User: What surface does this minibinder cover on its target, a DUF2255 family protein from Chloroflexota?

Target: MKRFTEDQLQHLSHMKTVVIETRLSSHARSHSTPIWVVVEDGDVYIRSYRGQAGRWYQEITAFPSAVLHLNREQLAIRAIRVTDEATITRVSQALLQKYPTSSSSYAESMVRDEVVGTTLRLEPASLSWATDPEERKIPSKSFSPEE

Starting binder: QNLASRLPTEGFFKVLDFLEENGVSEDEQIEVQFEIMKASEDIELSEEQLQAILKQFGLEFDFNQ

This is the structural model for those sequences.
């Protein structure tokens, strides 16, 4: 079981909105989408506001390797579907705790029945397509720092 | 349509820094970020679209700085 470091978990807990860079395949151009993220019991979870209709969700379920951008830091990640209802409920509670506003409708829209089934757990991964020029065939502009 | 046709990741995080540096309340920061998240999931935002969202909250941001 691969886990993020404590420093990475603290950074993810501190950031309100991060950017996920997904693509449909290793040869497709990528798309970058702002998303919310929660850390619960040392694991990292994300969920689609638009449920199964969200483009980034469709891409990551077809090709589960992606890059998570935390400002200038980049994390190579792999997404794993969460089917356990107890975990889905804990993620909903974590979303409500992390994103409270005087209008709770924003966080509540992320815990609707229509979207809770799009809960994904993230693991650290090695993403050669994101950092290996030989795997990119389509010229694309990227703000990822070179490593 | 415009601009470099999509919001660069660095530009998005500059907007987040702008909100914090200008003392925007935590509630309003979450609201702005959520509206951006709603608008960009199916369509990448232009600078004009992002300015429109920011103006709903009484904010203006110079993307060239």
């Amino acid at each position: 079981m691969k886990r993020f470091t404590e420093d990475q978990l603290q950074h993810l807990s501190h950031m309100k909105t991060v950017v996920i860079e997904t693509r449909l395949s290793s040869h497709a151009r990528s798309h970058s989408t702002p998303i919310w993220v929660v850390v619960e019991d040392g694991d990292v979870y994300i969920r689609s506001y638009r449920g199964q209709a969200g483009r980034w969700y469709q891409e990551i379920t077809a090709f589960p390797s992606a890059v998570l951008h935390l400002n200038r830091e980049q994390l190579a990640i792999r997404a794993i579907r969460v089917t356990d209802e107890a975990t889905i409920t804990r993620v909903s509670q974590a979303l409500l705790q992390k994103y409270p506003t005087s209008s709770s409708s924003y966080a509540e829209s992320m815990v609707r029945d229509e979207v809770v089934g799009t809960t994904l757990r993230l693991e650290p991964a090695s993403l050669s397509w994101a950092t290996d020029p030989e795997e990119r065939k389509i010229p694309s502009k990227s703000f990822s720092p070179e490593e | 349509q415009n601009l470099a046709s999509r919001l660069p990741t660095e530009g998005f995080f500059k907007v987040l820094d702008f909100l914090e540096e200008n003392g925007v309340s935590e509630d309003e920061q979450i609201e702005v970020q959520f509206e951006i998240m709603k608008a960009s999931e199916d369509i990448e935002l232009s600078e004009e679209q992002l300015q429109a969202i920011l103006k709903q909250f009484g904010l203006e941001f110079d993307f060239n700085q």

Model: The binder's first helix lies across target strands bearing V19, P34 and H69. Its second helix runs past the target's K16 and T17 toward W36, Y49 and Y106, and the loop that follows meets target R50. All structures and binding effects here are computed, so however believable, they remain unmeasured predictions.

User: The first round is E10->A, at a position in the binder's first helix with no lasting target contact. What happens?

Model: Predicted affinity is essentially unchanged. Alanine makes no steady contact either, so this side chain probably matters little. The starting sequence remains the working design.

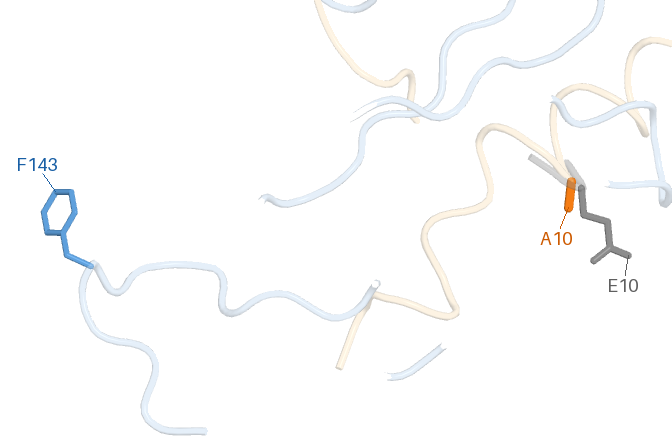
E10->A near target F143, with the old side chain gray, the new one orange and target residues blue. Throughout, dashed lines are the polar contacts of just the one model drawn; some don't hold up in repeat predictions, and the text doesn't count them.

User: Binder loop residue E41 touches the target's T33, R50 and W56, hydrogen-bonding to W56 and the R50 backbone. What about E41->W?

Model: The mutant is predicted to bind more weakly and is dropped. Tryptophan rests against target R50 and G54 without those hydrogen bonds, and binder D42 loses its salt bridge to R50. The large ring may crowd this polar corner.

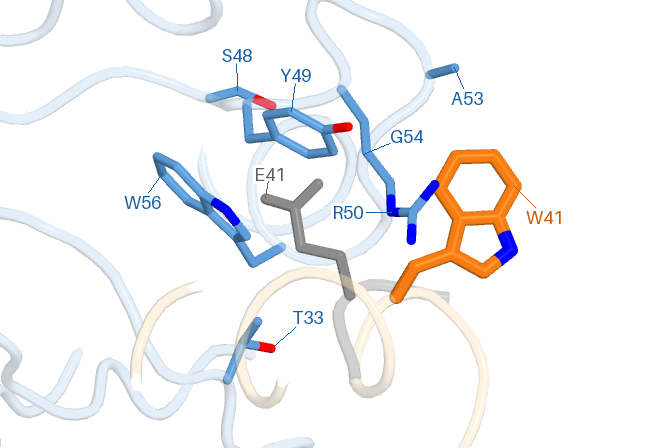
E41->W with target T33, R50, G54 and W56.

User: And D42->W, replacing the aspartate that pairs with target R50?

Model: Predicted affinity falls, so D42 stays. Tryptophan still touches R50 but cannot pair with its charge. Binder E41 takes over the salt bridge while losing target W56, apparently a poor trade.

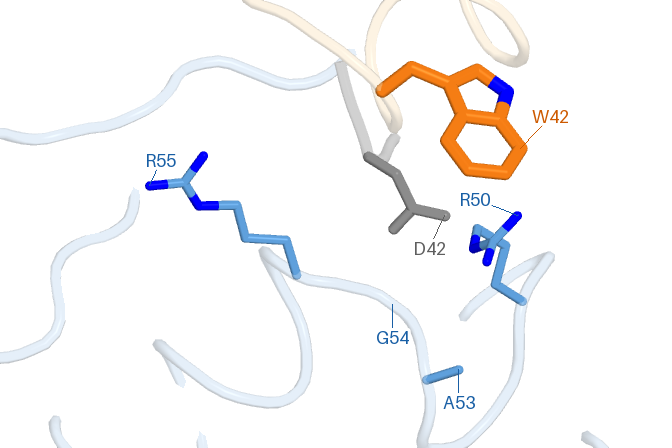
D42->W beside target R50 and R55.

User: Next come E10->K and F34->H together. Binder E10 has no steady partner, while F34, in the second helix, nestles among the target's W36, Y49, Y106, S109 and M110.

Model: By the model, this design is less likely to bind, and neither mutation is kept. The lysine finds no partner, and histidine retains only target Y106. A smaller, more polar ring probably fills this hydrophobic pocket poorly, though the round does not isolate it.

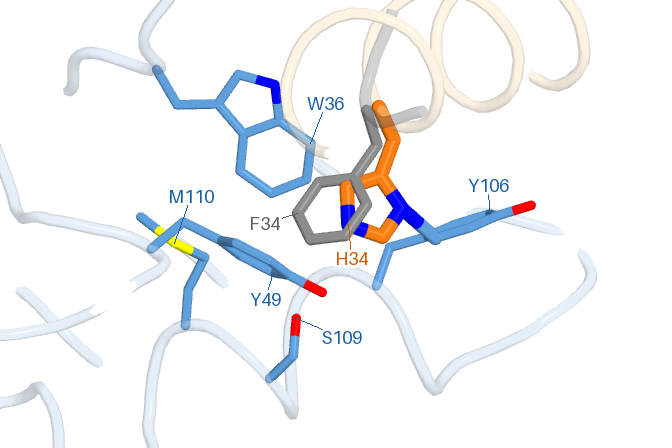
F34->H among target W36, Y49, Y106, S109 and M110.

User: In the same binder helix, D27 touches target T101 and hydrogen-bonds to S102, and E31 leans on target Y106. How do D27->L and E31->I fare?

Model: The pair is predicted to bind about as well as the working design, which stands. Leucine keeps T101 without the bonds to S102, and isoleucine keeps Y106. Binder E26 gains a salt bridge to target K16, so gains and losses may cancel.

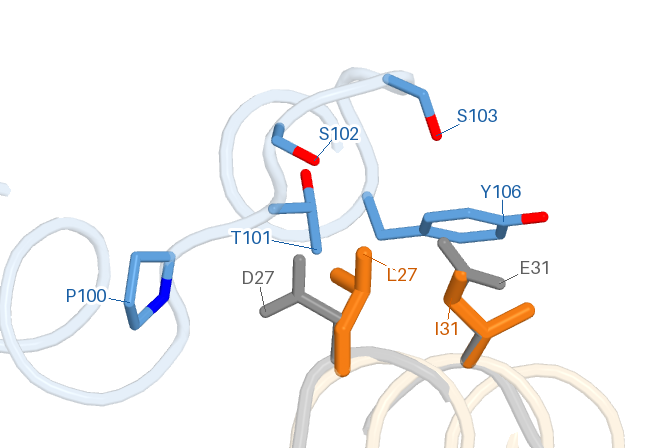
D27->L and E31->I near target T101, S102 and Y106.

User: Binder Q33, also in the second helix, hydrogen-bonds to target T17. What does Q33->E do?

Model: It is predicted to bind more tightly and becomes the working design. Glutamate preserves the T17 bond and also touches target K16, which gains a salt bridge from binder E26 and a hydrogen bond from binder Q29. A negative charge plausibly suits the lysine's surroundings.

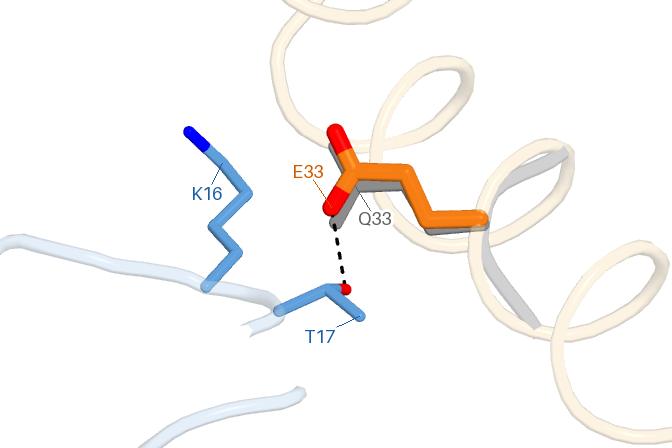
Q33->E beside target K16 and T17.

User: Now F34->E with E44->K. Binder F34 sits in its aromatic pocket, and loop residue E44 forms a salt bridge with target R29.

Model: Predicted affinity falls sharply, and both are discarded. The new glutamate hydrogen-bonds to target S104 and touches Y106 but leaves W36, Y49 and M110. The lysine puts positive charge near R29. Lost hydrophobic contact and repulsion could both contribute.

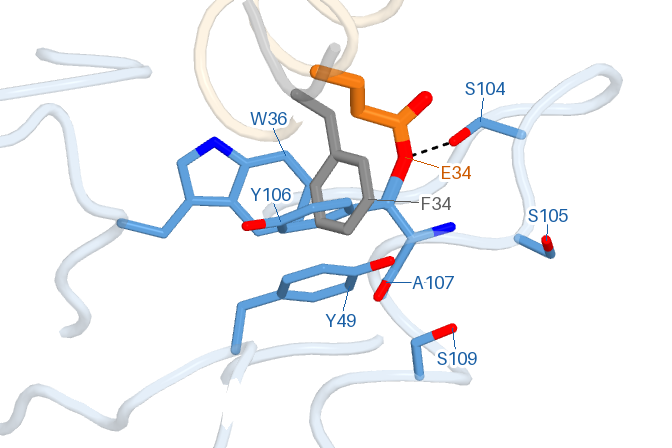
F34->E with target W36, Y49, S104 and Y106.

User: What about L3->Y, early in the binder's first helix, where leucine has no steady contact?

Model: Predicted binding hardly moves, so L3 stays. Tyrosine reaches target E21 and hydrogen-bonds to it, but the binder's loop loses some contact with target T33 and R50, perhaps offsetting that.

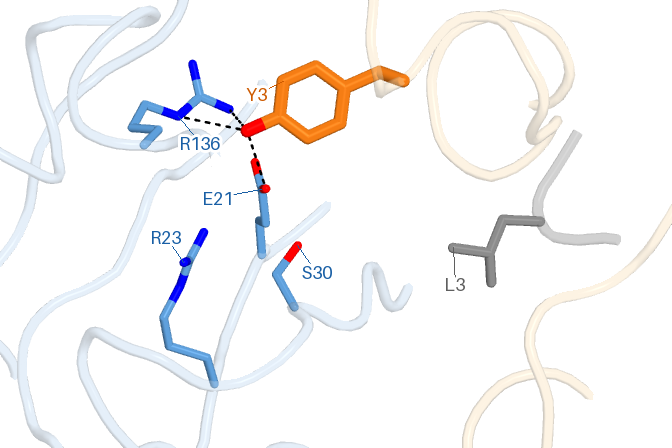
L3->Y near target E21, with the old binder laid onto the new pose.

User: And E44->D, shortening the binder's partner for target R29?

Model: The model finds it about as likely to bind, and the working design keeps E44. Aspartate pairs with both R29 and R55 of the target. Either acid seems to suit these arginines, and the added salt bridge brings no evident benefit.

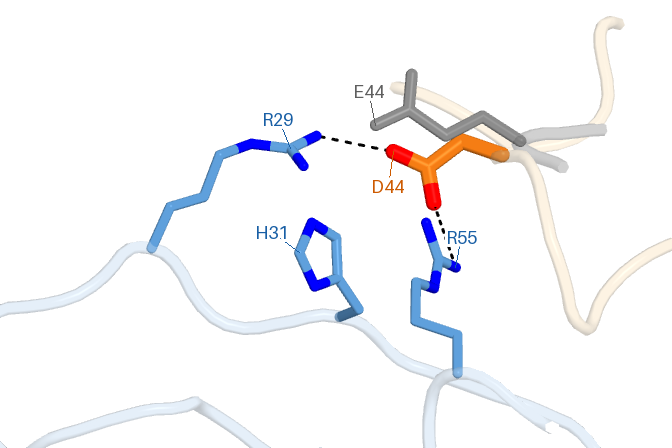
E44->D with target R29, H31 and R55.

User: The next round combines D27->Y and E41->R. Binder D27 contacts target T101 and the S102 backbone, while E41 contacts target T33, R50 and W56.

Model: This design is predicted to bind far worse and is set aside. Tyrosine lies along target P100, T101 and S102 without the hydrogen bond. Arginine brings its charge close to target R50, and binder D42 loses its salt bridge there. Repulsion is a likely cause, but the tyrosine may share responsibility.

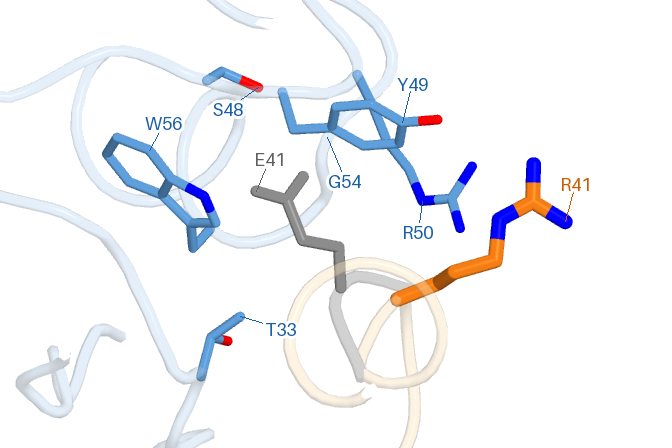
E41->R with target T33, R50 and W56.

User: What of E26->D with E41->Q? Binder E26, in the second helix, pairs with target K16, and E41 hydrogen-bonds to target W56 beside T33 and R50.

Model: Predicted affinity rises, and both mutations enter the working design. Aspartate keeps the salt bridge and fits against K16. Glutamine gives up T33 and W56 but lies against target Y49 and R50, so the W56 bond appears dispensable. A modest polar side chain may fit here better than tryptophan or arginine, though neither mutation can be credited alone.

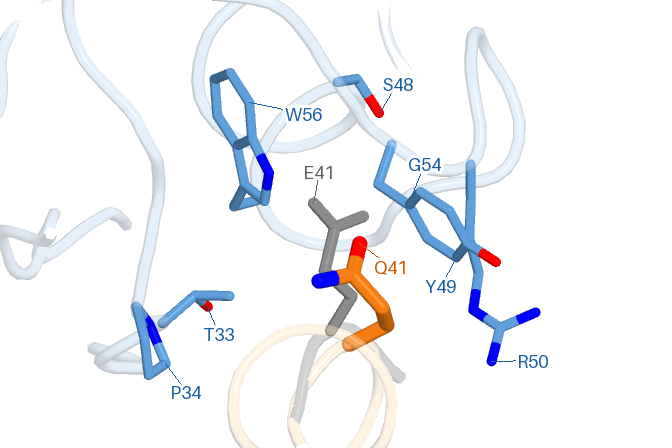
E41->Q with target Y49, R50 and W56.

User: Binder I30, in the second helix, sits among the target's K16, W36, Y99 and T101. How does I30->K do?

Model: It is less likely to bind, by the model, so I30 remains. Lysine hydrogen-bonds to the target backbone at K98 and P100 but loses W36 and Y99. Those bonds probably cannot repay the lost nonpolar contact and a positive charge beside target K16.

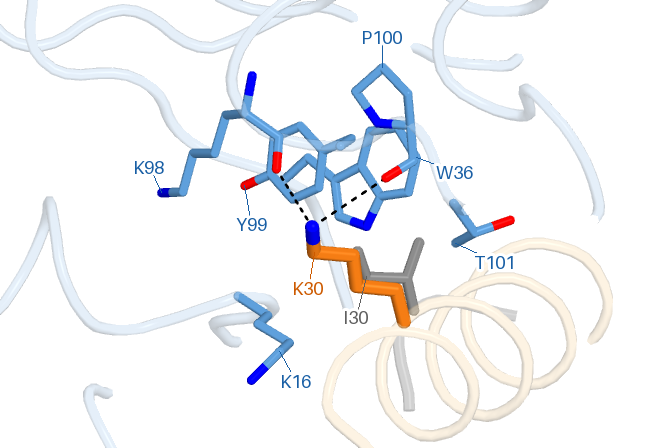
I30->K among target K16, W36, K98, Y99 and P100.

User: Binder L16, in the first helix, only grazes target M15 and T17. What about L16->K?

Model: Predicted affinity stays level, and the mutation is not adopted. The lysine hydrogen-bonds to the target's T17 backbone, while binder I30 and S40 lose contact with target W36 and P34. The changes may simply balance.

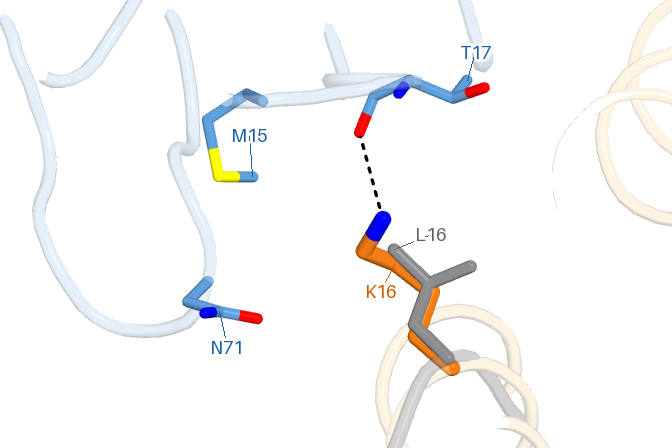
L16->K near target M15, T17 and N71.

User: P8 is in the same binder helix, with no steady target contact. And P8->F?

Model: That design is predicted to bind much more tightly and takes over as the working design. Phenylalanine settles onto target S32 and P34, while binder Q1 and N2 gain contacts with target E21, S32 and R29. The ring probably covers unused surface, and removing proline may also let the helix form more regularly.

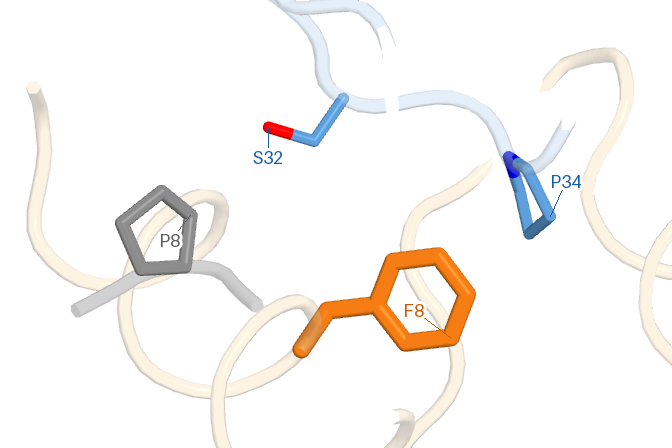
P8->F with target S32 and P34, the old binder laid onto the new pose.

User: At the binder's tip, Q1 touches target E21 and hydrogen-bonds to S32. What does Q1->M change?

Model: Little in predicted affinity, so Q1 stays. Methionine contacts target E21 and H69 without the S32 bond, suggesting that this end accepts polar or nonpolar contact.

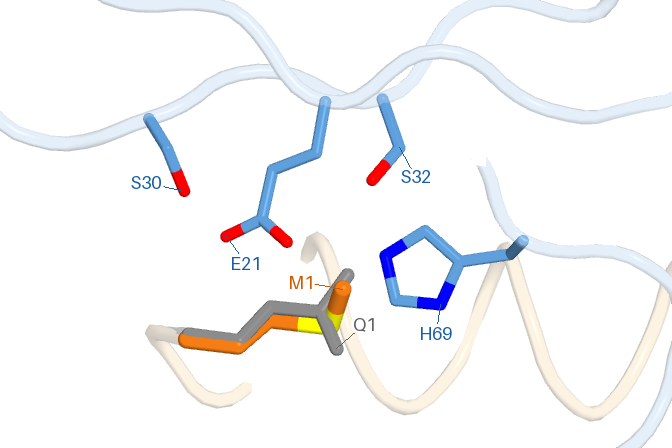
Q1->M with target E21, S32 and H69.

User: What about E33->R, where the binder's glutamate hydrogen-bonds to target T17?

Model: The mutant is predicted to bind worse and is not kept. Arginine still bonds to T17, but it lies against target K16, and binder D26 loses its salt bridge to that lysine. Together with Q33->E, this suggests that charge matters here beyond the hydrogen bond.

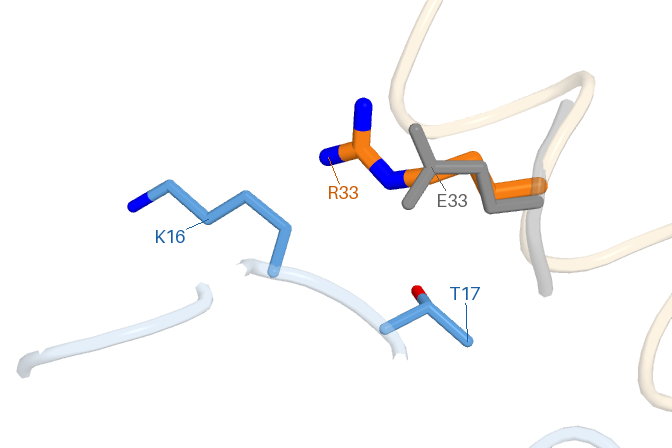
E33->R beside target K16 and T17.

User: Next are F12->R and E33->K. Binder F12, in the first helix, covers target T17, V19 and P34, and E33 bonds to T17.

Model: By the model, the pair is far less likely to bind, leaving the working design unchanged. The binder shifts position, arginine finds no steady contact, and lysine touches target K16 and T17 without a hydrogen bond. Losing an aromatic anchor and adding positive charge near K16 probably both hurt.

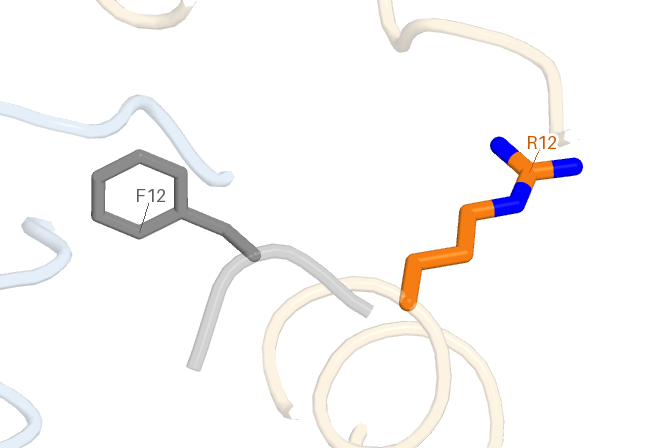
F12->R, with the old binder laid onto the new pose and no target residue close enough to draw.

User: Binder Q29, in the second helix, hydrogen-bonds to target K16. How does Q29->W fare?

Model: Predicted affinity drops steeply, so Q29 is retained. Tryptophan touches K16 without that bond. Binder D26 loses some contact with K16, and binder D17 and D27 lose hydrogen bonds to target N71 and S102. The bulky ring may disturb how both helices sit.

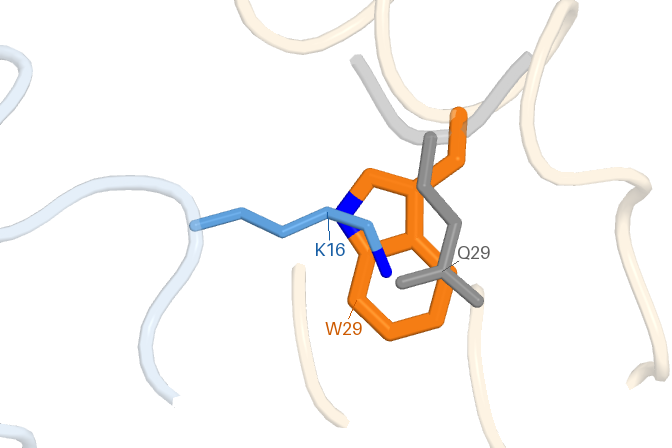
Q29->W beside target K16.

User: Which design is best overall?

Model: The one carrying P8->F, E26->D, Q33->E and E41->Q. It is predicted to bind far better than the start, with a confidently modelled interface.

Final binder: QNLASRLFTEGFFKVLDFLEENGVSDDEQIEVEFEIMKASQDIELSEEQLQAILKQFGLEFDFNQ

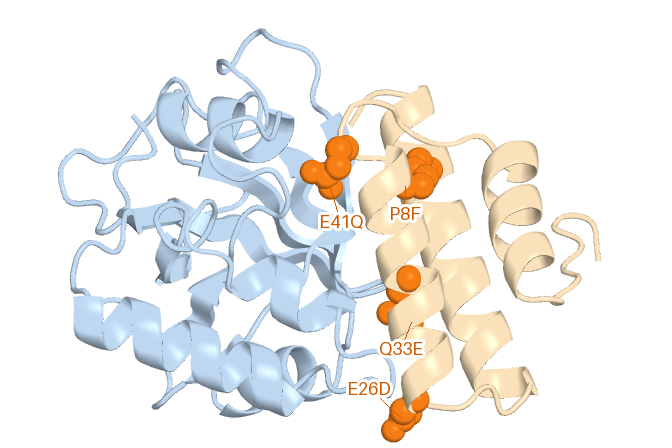
The final complex, with the target pale blue, the binder pale orange and side chains that differ from the start as orange spheres.

User: So what does this target want from a binder?

Model: The predictions favor aromatic side chains at binder positions 8 and 12, over the target's S32, P34 and V19, and at 34, in the pocket of target W36, Y49, Y106 and M110. The evidence for 12 and 34 comes from paired mutations. Nonpolar I30 also helps, while binder F13 and M37 make hydrophobic contacts that go untested.

Around target K16 and T17, the model prefers acids at binder 26 and 33 and glutamine at 29. Near target R50, R29 and R55, it favors a modest polar residue at binder 41 and acids at 42 and 44. Binder positions 1, 3, 10 and 16 look more forgiving.

The predictions argue against positive charge near the target's lysine and arginines, polar replacements for the hydrophobic anchors, and tryptophan at binder 29, 41 or 42.